Editing an antibody Fv against a DUF2283 domain-containing protein

Target, a DUF2283 domain-containing protein from a Chloroflexota bacterium: MKIQYDDEVDALYILLKDSQPVDARDIGEGVVADFDEQGDIVGLEVLYAAEKLGLESILTVTIDTMLVDQPS

Starting Fv, with heavy (HC) and light (LC) chains each numbered sequentially: VH: EVQLQQSGPELVKPGASVKVSCKASGYTFTDYRMYWVKQSHGKSLEWIGYIGPRTGRTSYNQKFKGKATLTVDKSSSTAFMHLNSLTSEDSAVYYCARLRRIFPFYLDYWGQGTSVTVSS VL: DIVLTQSPASLAVSLGQRATISCKASQSVSDDFGNLLNWYQQKPGQPPKLLIYAESYRASAIPARFSGSGSGTDFTLNIHPVQEEDAATYYCQQDRKYSLTFGGGTKLEIK

Computed backbone of the complex, before any changes:
């Protein structure tokens, strides 16, 4: 997963799958979903990202997983 | 309605400078990169460079470094291209064009073009 | 530096026939968003108009007679059946890392 922020246009790009996007669908509120030829989601585009979310939220990424018992 | 209105034709002598303007309307000027493209008569299109109007940051095609300077005036939603030390090689139609910021990425709106003619 | 070489420089095609235009890139034109190769049409006195994006996908309102194909470094624009309104110059263009490059153009005439 790759996350890119373009401060020239205030757009956040989230590349979810390493696959060629061929279709972009506006899902509202400045959010666009990108799909590959197989119909799988491959990216998200968030316009006005710093305006909506605040710059600190964009620059900070936390990946938290819900873990169920792990063998030791 | 998105419009890019460019300044009128220029007839200039070799060695002079010219400043071409591109006034944007119908959208938020600072939300999109602006490109400049040269088209010599009977020849291909060449990108010159782009400017991000929000920050004023520029990037240039290596061929045009030192020849072209891109600026913006945010208060008038206008982009400018300055060409210096003109020669007959600079005679062309020059376009401003806006880059889409969502996929698919291409130049979606173009100005009408500005003819620059350099003659002795 | 990616160089796009178009061939032929010009061609004349009869109404209803097939026009085939080639664009060859000096290196692969892929990036993270798959901004591979676009095709533009330019009629006299007008700025270019997008026909095809991402090598094979038609822009909105572009007729099905325009099709793109290719991979890697070799790309093709086909126009079939050619109509009188298709007389124009056609350009391929790549957008790798925001450094736009255009091909030399192919002038299509209707004979």
């Amino acid at each position: 997963m790759k996350i890119q922020y373009d401060d020239e246009v205030d757009a956040l790009y989230i590349l979810l799958k390493d696959s060629q996007p061929v279709d972009a669908r506006d899902i509202g509120e400045g959010v666009v979903a990108d799909f590959d030829e197989q119909g799988d989601i491959v990216g998200l585009e968030v316009l006005y990202a710093a305006e909506k979310l605040g710059l600190e939220s964009i620059l900070t990424v936390t990946i938290d997983t819900m873990l169920v018992d792990q063998p030791s | 309605e998105v419009q890019l209105q460019q300044s009128g034709p220029e007839l200039v002598k070799p060695g002079a400078s010219v400043k071409v303007s591109c006034k944007a309307s119908g959208y938020t000027f600072t939300d999109y990169r602006m490109y400049w493209v040269k088209q010599s008569h009977g020849k291909s299109l060449e990108w010159i460079g782009y400017i991000g109007p929000r920050t004023g940051r520029t990037s240039y095609n290596q061929k045009f470094k030192g020849k072209a300077t891109l600026t913006v005036d945010k208060s008038s939603s206008t982009a400018f291209m300055h060409l210096n030390s003109l020669t007959s090689e600079d005679s062309a139609v020059y376009y401003c064009a806006r880059l889409r910021r969502i996929f698919p990425f291409y130049l979606d709106y173009w100005g009408q073009g500005t003819s620059v003619t350099v003659s002795s | 530096d990616i160089v796009l070489t178009q061939s032929p420089a010009s061609l004349a095609v009869s109404l209803g026939q097939r026009a085939t235009i080639s664009c060859k890139a000096s290196q692969s034109v892929s990036d993270d968003f798959g901004n591979l190769l676009n095709w533009y049409q330019q009629k006299p006195g007008q700025p270019p108009k997008l026909l095809i994006y991402a090598e094979s996908y038609r822009a909105s309102a572009i007729p099905a007679r325009f099709s793109g194909s290719g991979s890697g470094t070799d790309f093709t624009l086909n126009i079939h059946p050619v109509q009188e309104e298709d007389a124009a110059t056609y350009y391929c263009q790549q957008d790798r890392k925001y450094s736009l490059t255009f091909g030399g153009g192919t002038k299509l005439e209707i004979k």

All structures and binding outcomes here were predicted rather than measured.

1. With HC G52A/I102V, the binder was predicted to hold the target more firmly, and this became the parent sequence. The new methyl of HC Ala52 rested on target Glu8, which gained a salt bridge to HC Arg33 and traded a hydrogen bond with HC Thr55 for one with HC Tyr50. HC Val102 kept target Val32 and Leu47 and added Glu45. A snugger fit around target Glu8 may have helped, though neither edit was tested alone.

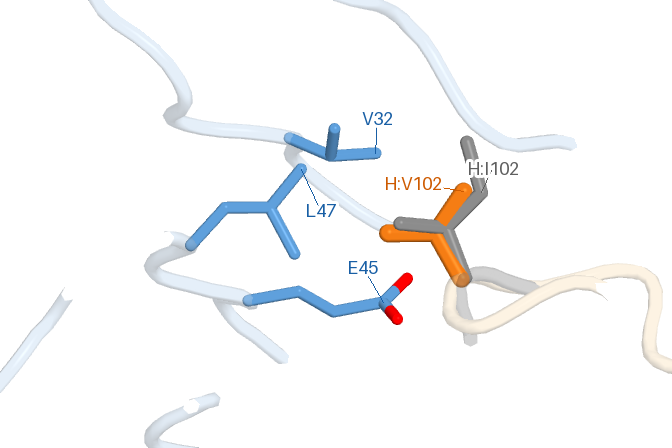
HC I102V beside target Val32, Glu45 and Leu47, with the old side chain gray, the new one orange and the target blue. These views use one predicted model apiece and draw its polar contacts as dashes; the text counts only contacts that most of the models share.

2. Given HC D31F and LC N35H, the binder was expected to bind worse. HC Phe31 lay against target Asp10 and Tyr48, but its ring could not keep the aspartate's hydrogen bond to that tyrosine. LC His35 lost the asparagine's packing and backbone hydrogen bond with target Gln20. Either loss could have mattered.

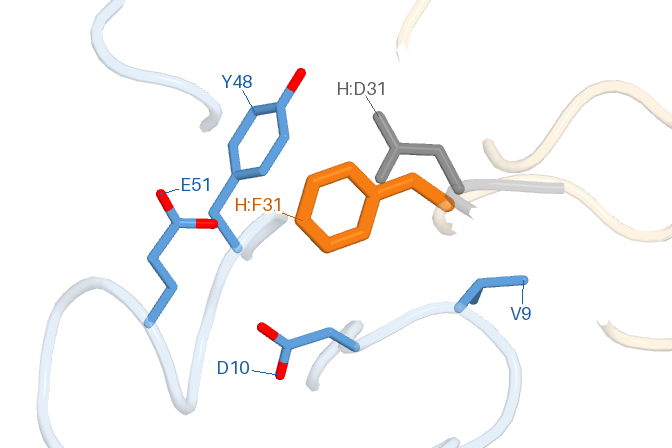
HC D31F with target Val9, Asp10, Tyr48 and Glu51.

3. The variant with HC A52K and LC G34N showed a large predicted affinity loss. No reliable complex emerged, so contacts could not explain it. Both edits enlarged small residues close to the target, by Glu8 and by Gln20 and Pro21 respectively, making crowding a possibility.

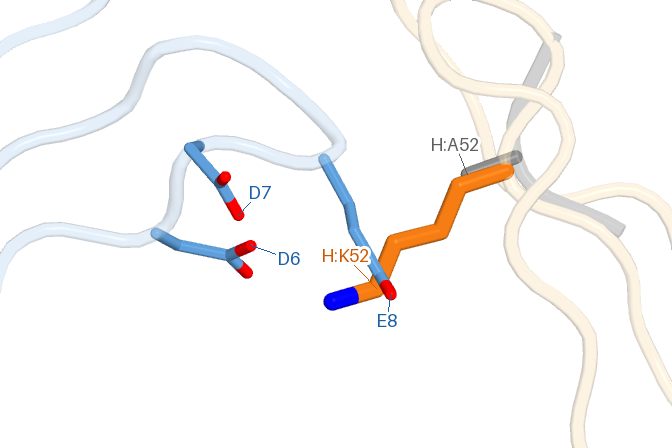
HC A52K laid onto the parent's pose, near target Asp6, Asp7 and Glu8.

4. HC T30I/D31F/R54K with LC D32S seemed to diminish modelled affinity sharply. HC Lys54 kept arginine's charge but lost its salt bridge to target Asp10 and hydrogen bond to the Asp7 backbone. HC Phe31 again gave up the bond to target Tyr48, and LC Ser32 the salt bridge to target Lys2. The pose also moved, further blurring the blame.

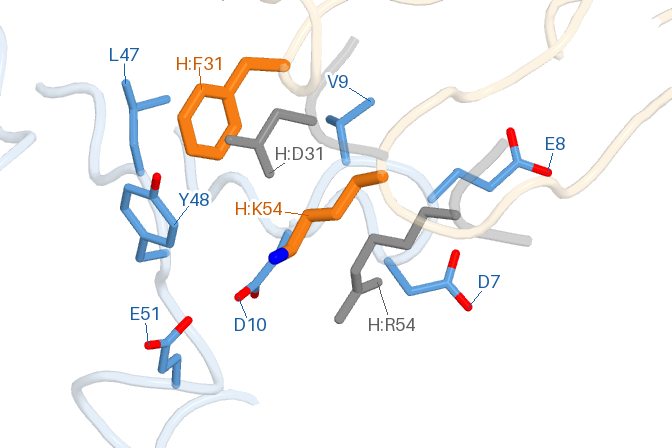
HC D31F/R54K among target Asp7 to Asp10, Leu47, Tyr48 and Glu51.

5. With HC F103W and LC Y57W, the binder held the target more firmly in the prediction, and both edits were kept. The complex rearranged: HC Phe103 had covered target Pro21 to Ala24, whereas the tryptophan sat on target Tyr13 and Leu15. LC residue 57 went from target Val22 to Ser19, Gln20 and Pro21, and HC Arg100 paired with target Glu45. The broader rings plausibly suited this division of strand and loop surfaces.

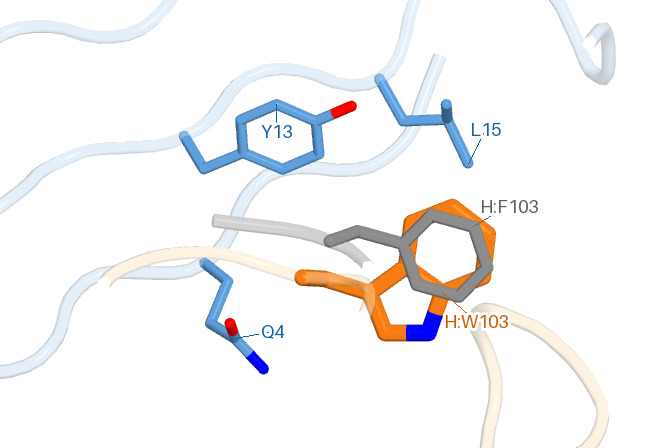
HC F103W with target Gln4, Tyr13 and Leu15, the old binder laid onto the new pose.

6. Given HC D31E/Y32G, the binder was expected to bind about as well, and the parent sequence stayed. HC Glu31 preserved the hydrogen bond to target Tyr48 and also reached Leu47. HC Tyr32 had only grazed target Val9, so removing its ring apparently cost little.

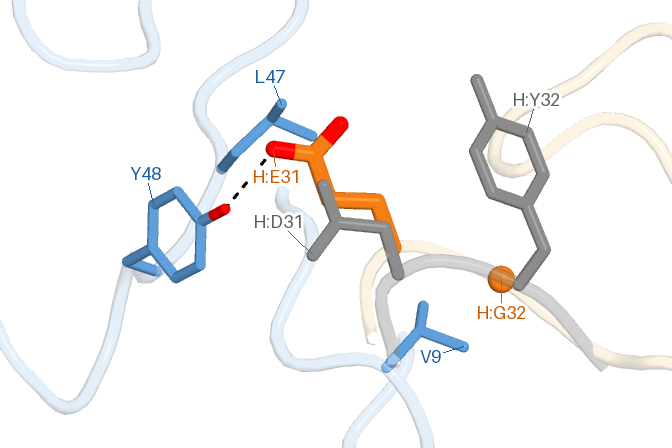
HC D31E/Y32G near target Val9, Leu47 and Tyr48.

7. The variant with HC T28A/Y32R/R33E and LC W57F showed a steep predicted affinity loss, with no dependable pose to inspect. Charge reversal was the natural suspect, since HC Arg33 had paired with target Asp6 and Glu8, which should repel a glutamate. The smaller ring at LC 57 may also have contributed.

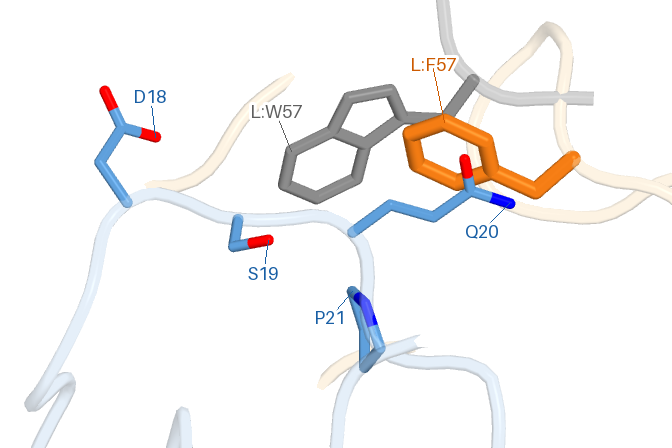
LC W57F with target Asp18 to Pro21.

8. HC Y32T/R54E with LC D32E/F33I seemed to diminish computed affinity greatly. HC Glu54 lost all the arginine's contacts with target Asp7, Val9 and Asp10, as might be expected of an acid facing acids. Where LC Phe33 had spread over target Lys2, Ile3, Gln4, Tyr13 and Leu15, the branched isoleucine kept only Gln4.

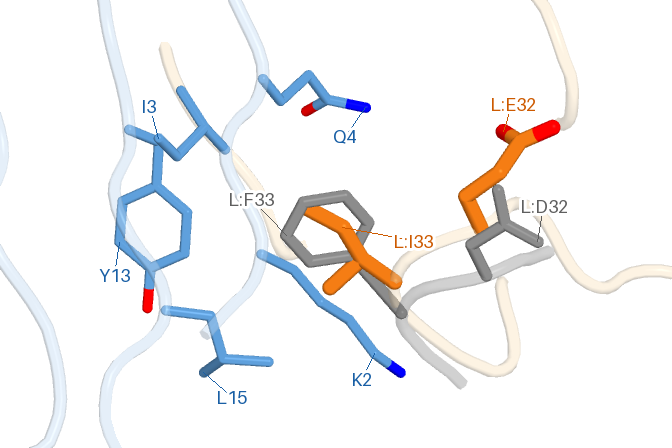
LC D32E/F33I with target Lys2 to Gln4, Tyr13 and Leu15.

9. With HC Y32R/A52L/R54K and LC R58A, the binder was predicted to hold the target far less firmly. New salt bridges joined HC Arg32 to target Glu45 and HC Lys54 to target Glu51, but those from HC Arg54 to target Asp10 and HC Arg100 to target Glu45 disappeared. HC Arg33 also stopped packing against target Glu8, perhaps crowded by the leucine.

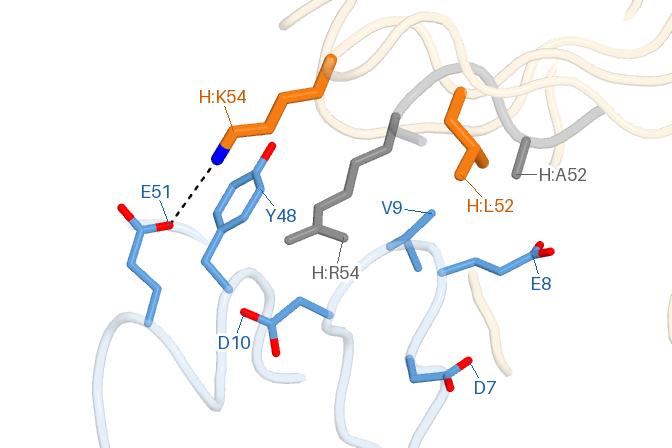
HC A52L/R54K near target Asp7 to Asp10, Tyr48 and Glu51.

10. Given HC R54F and LC F33M, the binder was expected to bind worse. HC Phe54 touched target Glu8 and Asp10 but offered neither charge nor a side-chain hydrogen bond donor. LC Met33 retained the phenylalanine's partners except target Ile3, so the missing arginine looked the likelier cause.

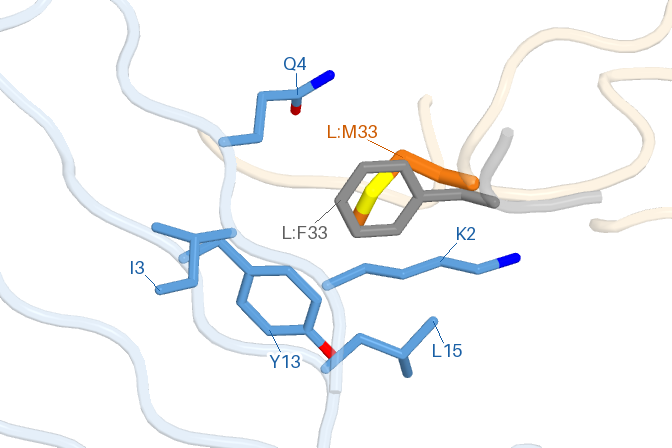
LC F33M against target Lys2 to Gln4, Tyr13 and Leu15.

11. The variant with HC R33Y/Y50I/F105N and LC Y98S showed a large predicted affinity loss. In a displaced pose, HC Tyr33 bonded to the backbone of target Val9, Asp10 and Tyr48 in place of the salt bridges to Asp6 and Glu8. HC Ile50 lacked the hydroxyl that had held target Glu8, and HC Asn105 left target Gln4. A hydrogen bond from LC Ser98 to target Asp6 evidently did not compensate.

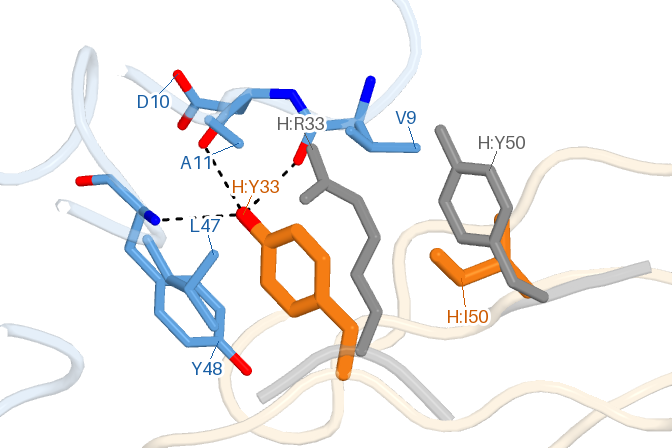
HC R33Y/Y50I with target Val9 to Ala11, Leu47 and Tyr48, the old binder laid onto the new pose.

12. HC T28F/Y32F/A52K/R54Y seemed to diminish modelled affinity severely. HC Lys52 did form a salt bridge with target Glu8, but HC Tyr50 and HC Arg57 no longer packed against that glutamate, and HC Tyr54 made no lasting contact. The new charge pair apparently could not repay these losses.

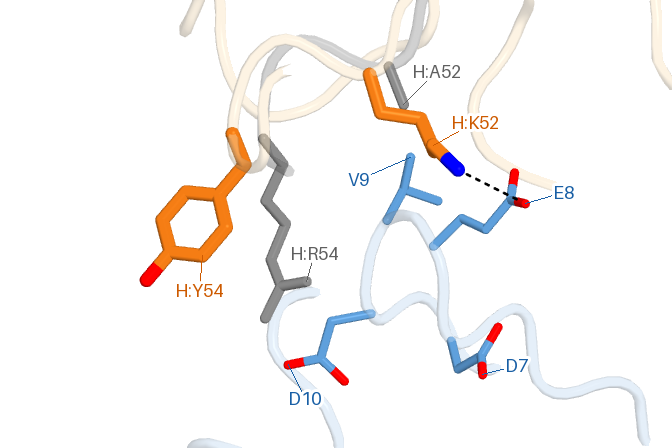
HC A52K/R54Y beside target Asp7 to Asp10.

13. With HC W103F and LC W57R, the binder was predicted to hold the target less firmly. The pose moved, returning HC Phe103 to target Pro21 and Val22 and placing LC Arg57 on that same valine. HC Val102 lost target Tyr13 and HC Phe105 lost target Gln4. This near reversal of trial 5 supported the tryptophans as a pair without separating their roles.

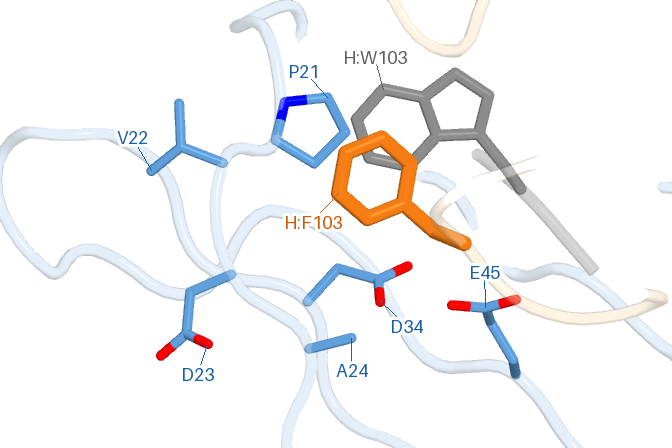
HC W103F with target Pro21 to Ala24, Asp34 and Glu45, the old binder laid onto the new pose.

14. Given HC T55S/R57K/T58I and LC Y98W, the binder was expected to bind better, and this became the parent sequence. HC Ser55 hydrogen-bonded to the backbone of target Glu8, and LC Trp98 covered target Asp6, which the tyrosine had scarcely reached. HC Arg54 exchanged its bond to target Asp7 for a salt bridge to Glu51. These gains presumably outweighed the salt bridge to target Asp7 lost at HC 57; HC Ile58 stayed off the interface.

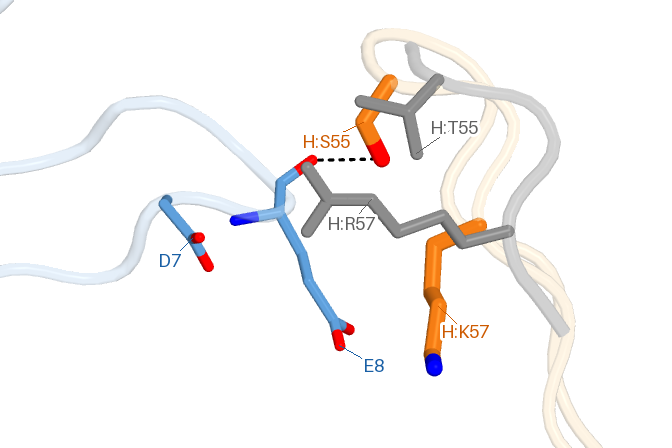
HC T55S/R57K beside target Asp7 and Glu8.

15. The variant with HC R33K and LC D32S showed roughly equal predicted affinity and was not adopted. HC Lys33 reproduced the salt bridges to target Asp6 and Glu8, suggesting that charge was what counted. LC Ser32 kept the hydrogen bond to target Lys2, which ran through the binder's backbone.

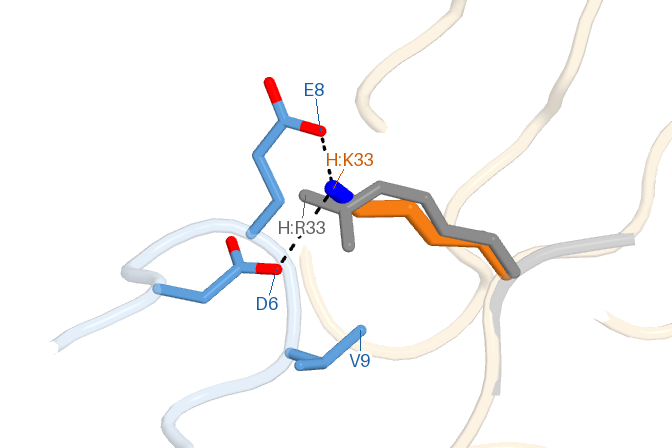
HC R33K with target Asp6, Glu8 and Val9.

The best design came from trial 14 and was predicted to bind far better than the start. It carried HC G52A/T55S/R57K/T58I/I102V/F103W and LC Y57W/Y98W.

Final sequence: VH: EVQLQQSGPELVKPGASVKVSCKASGYTFTDYRMYWVKQSHGKSLEWIGYIAPRSGKISYNQKFKGKATLTVDKSSSTAFMHLNSLTSEDSAVYYCARLRRVWPFYLDYWGQGTSVTVSS VL: DIVLTQSPASLAVSLGQRATISCKASQSVSDDFGNLLNWYQQKPGQPPKLLIYAESWRASAIPARFSGSGSGTDFTLNIHPVQEEDAATYYCQQDRKWSLTFGGGTKLEIK

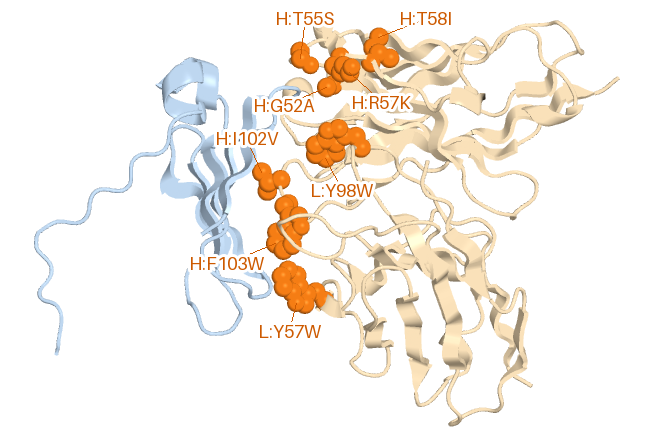
The final complex, with the target pale blue, the binder pale orange and side chains that differ from the start as orange spheres.

The predictions favored positive charge and hydrogen bond donors around the target's acidic Asp6 to Asp10 stretch: arginine or lysine at HC 33, arginine at HC 54, and HC Tyr50 and Ser55 beside a small HC Ala52. Elsewhere they favored broad aromatics, with HC Trp103 and LC Phe33 on target Tyr13 and Leu15, HC Phe105 on target Gln4, LC Trp57 on target Ser19 to Pro21, and LC Trp98 on target Asp6. Either acid at HC 31 served target Tyr48.

They disfavored designs that removed the positive charge at HC 33, replaced HC Arg54 even with lysine, put a bulky residue at HC 52 or phenylalanine at HC 31, or gave up the contacting aromatics. Because edits always came in groups, each of these preferences remained an inference.